Reading the interface of a nanobody designed against an Rha family regulator

The target is an Rha family transcriptional regulator from Aquitalea sp. USM4, possibly just one domain of it. Its site is mostly helical and mixes nonpolar side chains with charges of both signs. Every structure and outcome here is computed, and none has been checked by experiment.

Target sequence: MEPIDKAISLAGNPTRLAKLVGLSQPTVRAWKLREKRIEADNVLKVSAALGYQVTPHELRPDIYPFETDAIPHEFREVLKEGK

The binder is a nanobody, with three variable loops (CDR1, CDR2 and CDR3) on a framework. Residues are numbered sequentially along each chain, not by an antibody scheme.

Starting binder: QVQLVESGGGLVQAGGSLRLSCTASGRTSNILATAWFRQAPGKERDRVSAISGDGSVTWYHDSVKGRFTISRDNAKNTVYLQMNSLKPEDTAVYYCAALVFDDGVPPRAKLYWGQGTQVTVSS

Structure prediction before any mutation:
Amino acid sequence: MEPIDKAISLAGNPTRLAKLVGLSQPTVRAWKLREKRIEADNVLKVSAALGYQVTPHELRPDIYPFETDAIPHEFREVLKEGK
Amino acid sequence: QVQLVESGGGLVQAGGSLRLSCTASGRTSNILATAWFRQAPGKERDRVSAISGDGSVTWYHDSVKGRFTISRDNAKNTVYLQMNSLKPEDTAVYYCAALVFDDGVPPRAKLYWGQGTQVTVSS
């Protein structure tokens, strides 16, 4: 599953993800349809609002090149489950 | 910058309930999510629960699922943790923490902490 599809699923649907981060539904739909890449500000907003269940690295590895980039230390322990 | 004040802690018998509150002030419009953490003496600080800024997405540690409920009242800038069926193992200092958008290059979330509130569950 692509990271943006996972984020939409965690929120419920594109409309709910848009509300979660204060954006329009058409903006989120453009991401879902791969018409636009999610922008850096919106990567952070989506990822943090979902408790980092989808990471900034997963959404934009070109902006956040390391797996734990932009994730506070206290949230990284969840991501290292199984390690 | 954001300031957080926890309240609602105290002493309760096992099986009882408490409701913690975390009230935010300052630049609260940039809060992306709020989480409750707890730390027992001699242990690491653990994440207990989290809620998104609009309240639509929640997360619970497995040890509290079904017993604890996180919620928010955005009009009051307050997040609640309803703790039911409390066990002695829930004894800890409970901290709320806010993930706040920080417009950097690239953007980041800063984590702001309250001072904590003690919860003690006796047998």

In the starting model, CDR1 meets target K45 and A48, and CDR2 meets target L20 and L50. CDR3 stretches from target D41 and L44 to Y52 and F75, with the framework also covering F75. Each candidate is made from the best design so far and compared with it.

How would you characterise the effect of D54N on binding? Prediction: unfavourable, binding suffers. Binder D54, in CDR2, rests against target L20. Asparagine is similar in size but uncharged, and with it the binder finds no reliable placement. The charge may matter, though the leucine contact does not explain why.

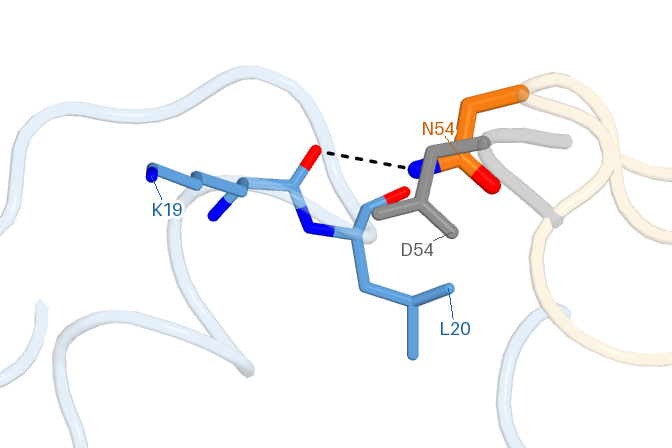
D54N near target K19 and L20, with the old side chain gray, the new one orange and target residues blue. In every panel, a dashed line is a polar contact in that particular model; a bond that most other predictions lack is treated as absent in the text.

Would D54F/V57I hurt how this binder sticks to the target? Prediction: yes, it should hurt. These CDR2 positions lie against target L20 and L50. Larger nonpolar side chains might seem to suit leucines, yet the modelled complex becomes uncertain. As with D54N, the aspartate is gone, but V57I could also contribute.

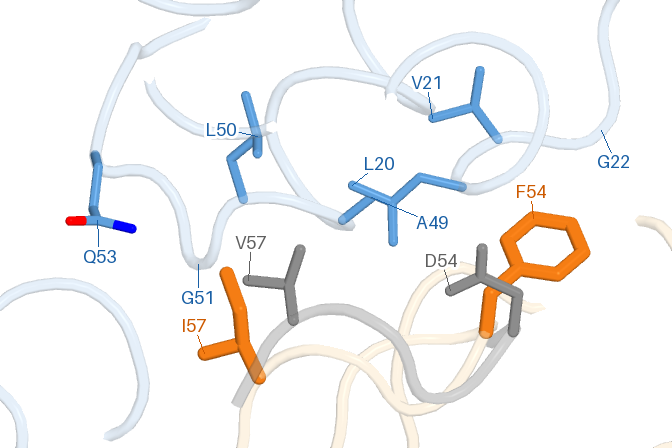
D54F/V57I near target L20, A49, L50 and Q53.

Does G53W/D103T improve binding? Prediction: yes, a large improvement. In CDR2, G53 has no lasting contact, whereas W53 lies against target L20 and hydrogen-bonds to its backbone, while binder D54 leaves that leucine. In CDR3, T103 makes no steady contact but removes a negative charge close to target D41. Added burial and reduced repulsion could both help, and both substitutions are carried forward.

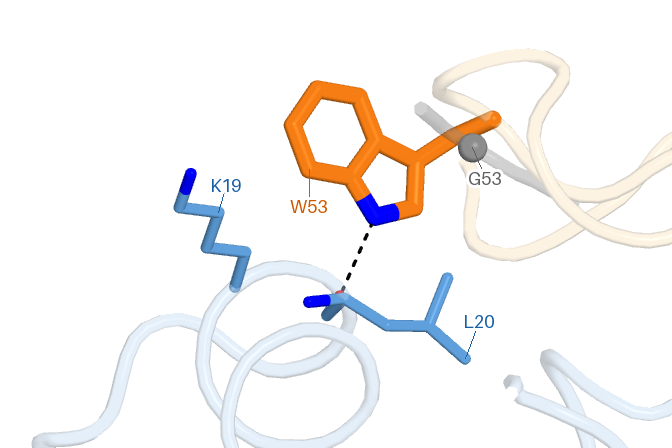
G53W beside target K19 and L20.

What effect does S52D/P106W have on binding? Prediction: strongly unfavourable. Binder S52, in CDR2, only grazes target L20 and A49, and P106, in CDR3, sits against target I63 and Y64. The candidate has no dependable pose. A charge beside nonpolar residues or a bulky ring in place of proline could be responsible.

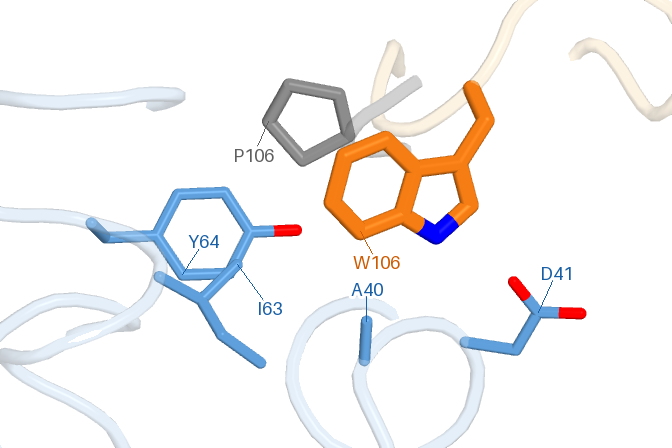
P106W, laid onto the earlier design's pose, near target I63 and Y64.

Would S56G/P107K weaken the binder's hold? Prediction: no, it should help. In CDR2, glycine gives up a faint touch on target L20. In CDR3, P107 contacts target A40, D41 and L44, with a backbone hydrogen bond to Y64. K107 keeps only D41, but forms a salt bridge with it. Charge pairing plausibly outweighs the lost contacts, although S56G and shifts elsewhere may contribute. Both substitutions join the best design so far.

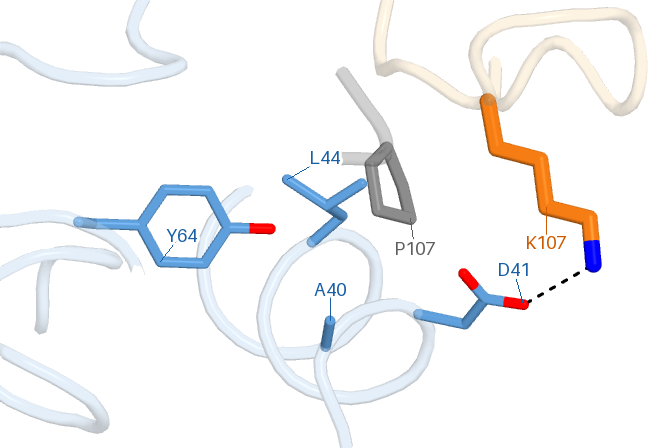
P107K among target A40, D41, L44 and Y64.

Is L99I/K107R an improvement in binding? Prediction: no, a regression. In CDR3, R107 keeps the salt bridge with target D41 and adds contact with L44. However, L99 spans target A48, Y52 and F75, while I99, branched nearer its backbone, reaches only F75. Binder L32 also loses target A48. Poorer nonpolar packing is the likelier cause.

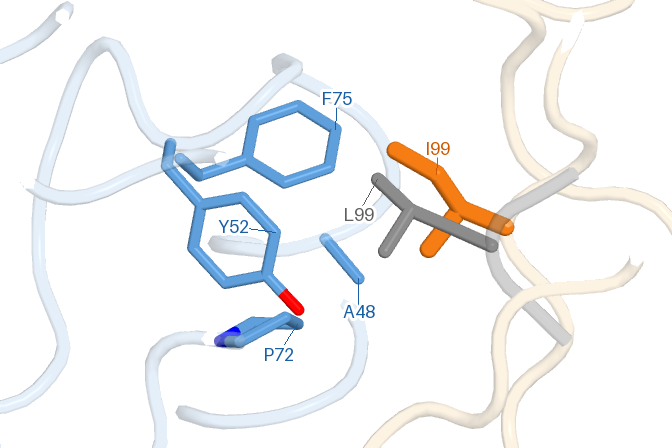
L99I near target A48, Y52, P72 and F75.

How does L99F/L111Q affect binding? Prediction: binding suffers badly. Both CDR3 leucines touch target F75, and L111 also meets target P72 and E74. With one enlarged and the other made polar, no convincing complex emerges. Either change could disturb this largely nonpolar patch.

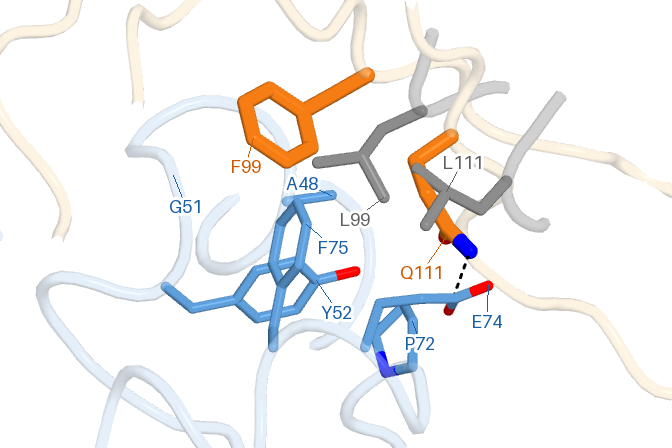
L99F/L111Q around target Y52, P72, E74 and F75.

Would K107Y hurt binding? Prediction: yes, severely. Tyrosine still touches target D41 but cannot form the salt bridge. Binder L32 and L99 also lose target A48, and binder A33 loses target A49. This single substitution suggests that the positive charge matters more than simply touching the aspartate.

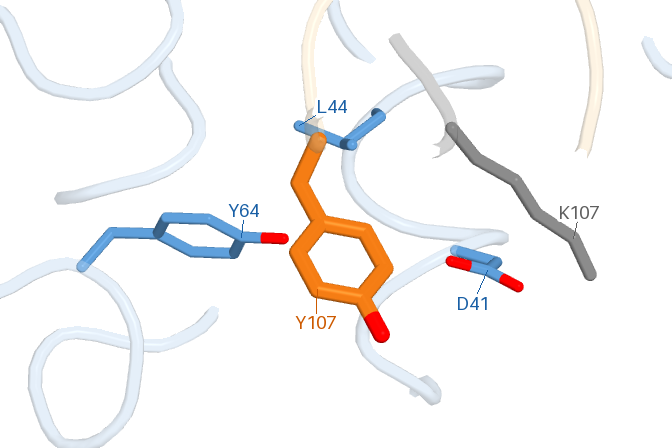
K107Y near target D41, L44 and Y64, with the old binder laid onto the new pose.

Does L99F alone make a better binder? Prediction: no, a large regression. Leucine's contacts with target A48, Y52 and F75 give way to an unsettled pose, so L111Q is not needed for such a loss. Taken with L99I, this suggests a space that suits leucine's shape, where being hydrophobic is not enough.

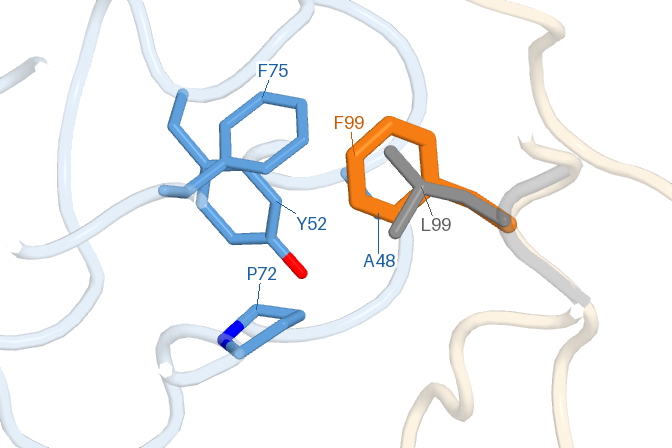
L99F among target A48, Y52, P72 and F75.

How would you describe the effect of F101Y? Prediction: neutral, binding is essentially unaltered. Either CDR3 ring lies against target L44 and K45, and the added hydroxyl finds no new partner. The best design so far keeps F101.

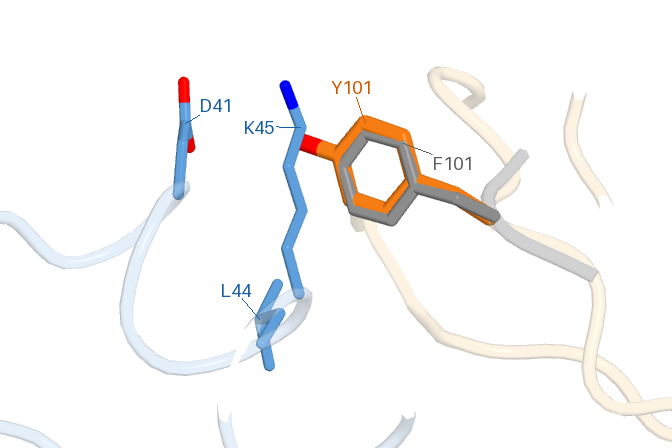
F101Y near target D41, L44 and K45.

Would A109G loosen the binder's grip? Prediction: yes, by a lot. A109, in CDR3, only brushes target A48, Y52 and P72, and glycine still brushes the last two. Elsewhere, binder L99 loses target F75, binder A33 loses target A49, and framework D46 approaches the like-charged target E77. Glycine's flexibility may unsettle the loop, which would explain losses so far from one missing methyl group.

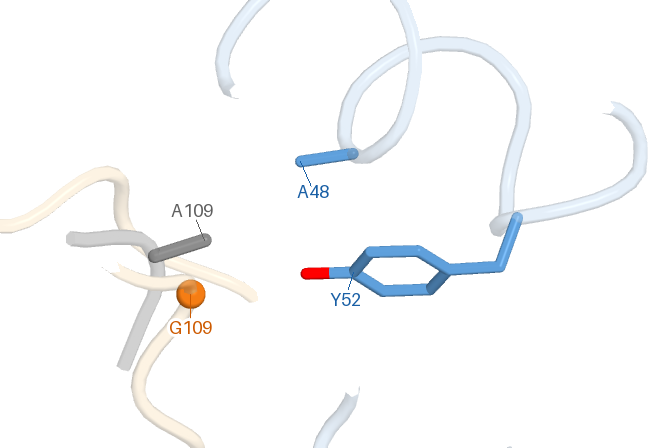
A109G beside target A48 and Y52.

Does F101W represent an improvement in binding? Prediction: yes, an improvement. Tryptophan meets the same target residues, L44 and K45, while binder L32 loses target A48 and binder L111 loses target E74. The contacts alone do not explain the gain, but the broader ring may cover the leucine and the lysine's hydrocarbon stem more fully. F101W is carried forward.

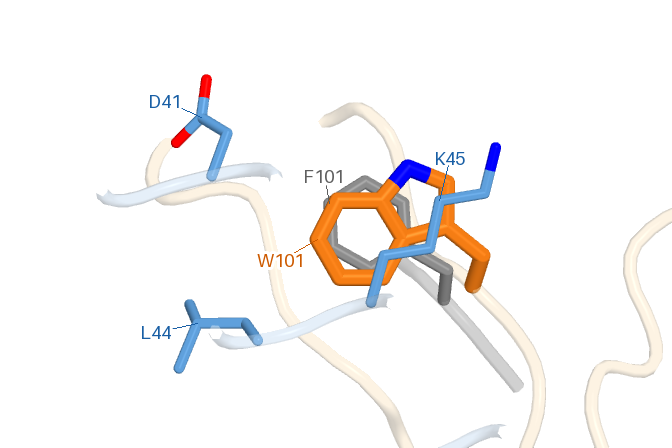
F101W near target D41, L44 and K45.

What does L32D/K107E do to binding? Prediction: it is strongly unfavourable. Binder L32, in CDR1, rests against target K45 and A49, and K107 pairs with target D41. With both acidic, the binder's placement is uncertain. E107 would probably repel D41, and D32 sacrifices a nonpolar contact, but their effects cannot be separated.

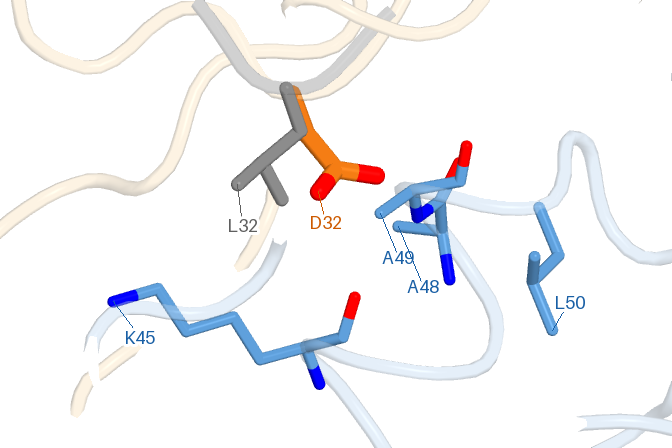
L32D, laid onto the earlier design's pose, near target K45, A48 and A49.

Would V57F/K107N hurt how the binder sticks? Prediction: yes, considerably. Binder F57 keeps target L50 and reaches L10 and Q53 as well. N107, however, trades the D41 salt bridge for contact with target A70, and binder A33 loses target A49. The lost charge is a likely cause, as with K107Y, though extra contacts do not prove F57 harmless.

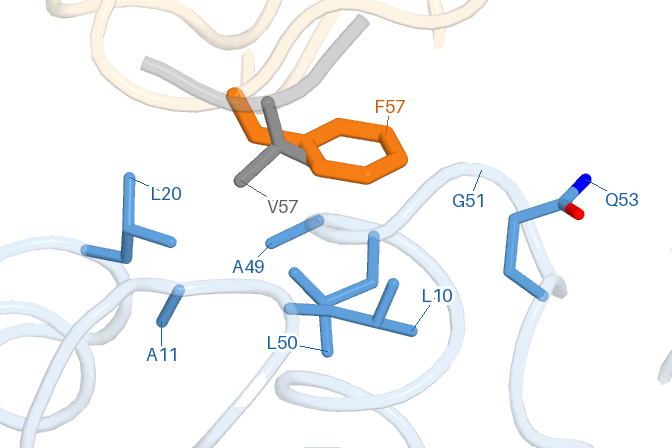
V57F near target L10, L50 and Q53.

Is L32F/V57E a step forward for binding? Prediction: no, a large step back. The candidate cannot be placed with confidence. Phenylalanine may crowd the spot beside target K45 and A49, while glutamate brings a charge to where valine meets nonpolar target L50. Either could account for the result.

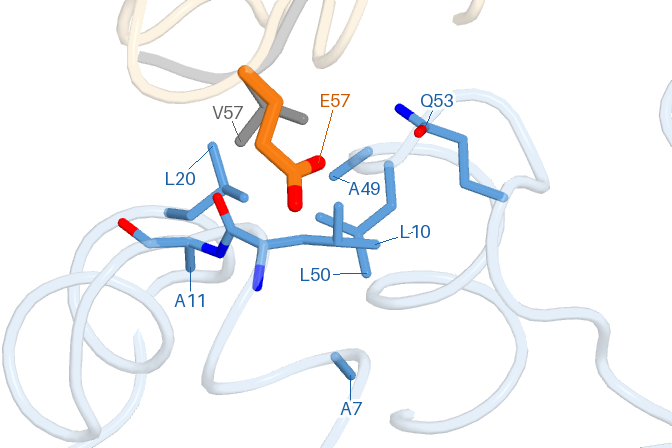
V57E, laid onto the earlier design's pose, near target L10, L20 and L50.

How would you characterise the effect of A33E/W53M? Prediction: binding suffers greatly. Binder A33, in CDR1, sits against target A49, and W53 holds target L20. The model no longer settles on a pose. Glutamate may be too large and polar for its spot, and methionine lacks both tryptophan's broad ring and its hydrogen-bond donor.

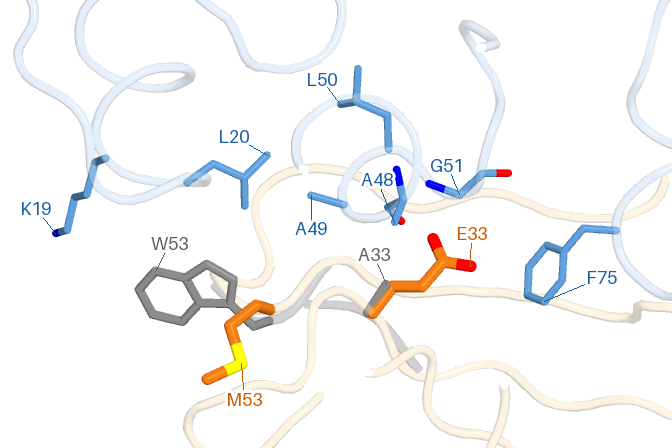
A33E/W53M, laid onto the earlier design's pose, near target L20, A48 and A49.

Would K107R on its own hurt binding? Prediction: no, likely no real effect. Arginine stays against target D41, although this model shows no salt bridge. Retaining a positive charge nearby may be enough. This also points to L99I as the trouble in L99I/K107R, though that candidate still had F101. Lysine stays.

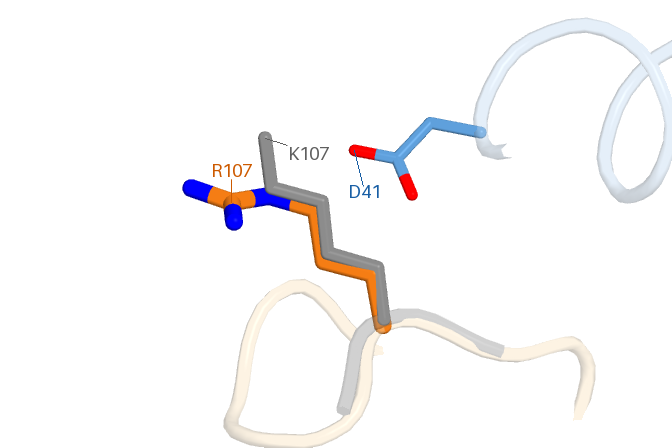
K107R beside target D41.

Does A109V/L111I improve binding? Prediction: no, it is neither better nor worse. In CDR3, V109 makes fuller contact than alanine, meeting target L44 and A48, and binder W101 gains target D41. I111 keeps target F75 but loses P72. Gains and losses may cancel, and neither substitution is kept.

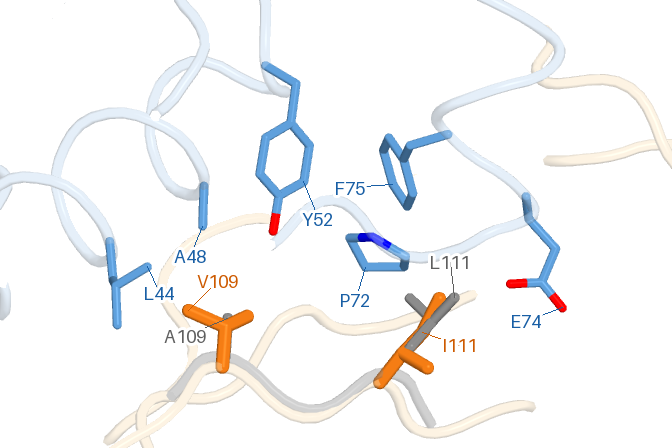
A109V/L111I near target L44, A48, P72 and F75.

What is the effect of A33S/L99P on binding? Prediction: strongly unfavourable. Binder S33 keeps target A49 and adds a hydrogen bond to the backbone of A48, while binder L32 shifts from target K45 to A48. P99 retains target A48 but loses Y52 and F75. Losing these aromatic partners, and perhaps the loop's shape, probably outweighs the new bond.

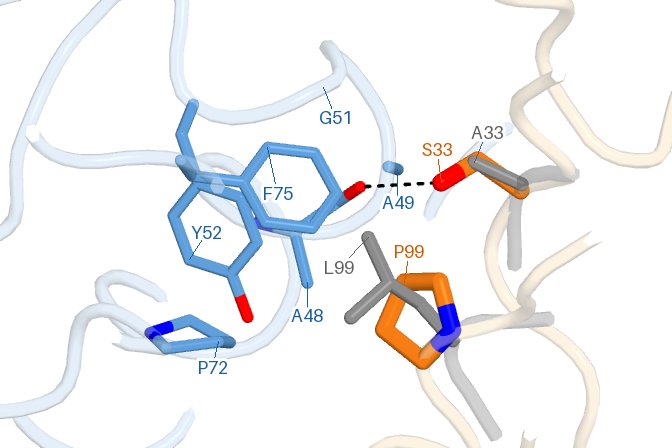
A33S/L99P near target A48, A49, Y52 and F75.

The best design overall carries G53W/S56G/F101W/D103T/P107K. It has a confidently modelled interface and is predicted to bind far better than the start.

Final binder: QVQLVESGGGLVQAGGSLRLSCTASGRTSNILATAWFRQAPGKERDRVSAISWDGGVTWYHDSVKGRFTISRDNAKNTVYLQMNSLKPEDTAVYYCAALVWDTGVPKRAKLYWGQGTQVTVSS

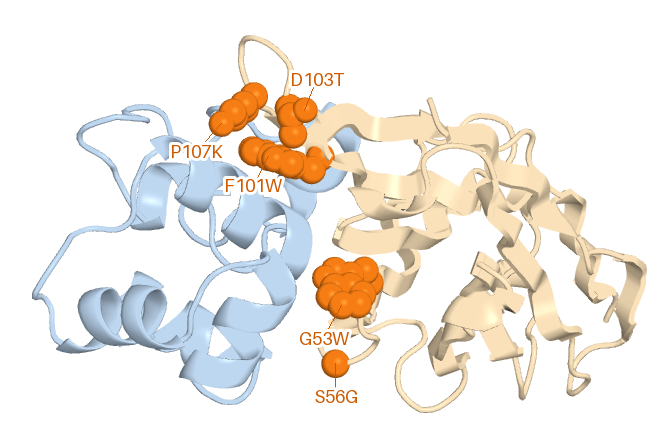
The whole final complex, with the target pale blue, the binder pale orange and side chains that differ from the start as orange spheres.

What does this target want from a binder? The predictions favour leucine at binder position 99, against target A48, Y52 and F75, with binder A35, F37, R47 and L111 also surrounding F75. They favour tryptophan at 101 over target L44 and K45, and lysine or arginine at 107 facing target D41. The best design also has tryptophan at 53 against target L20, and aspartate at 54, which forms a salt bridge with target R16 in the final model. Modest nonpolar side chains at 32, 33 and 57 cover target A49 and L50, though these positions, like 53, change only in pairs.

The predictions argue against reshaping L99, removing the charge at 54 or 107, or placing glycine at 109. With less certainty, they also discourage acidic residues near target D41 or against the nonpolar patches. Extra contacts alone do not make a better candidate: the favoured side chains suit both the shape and the charge of the surface they face.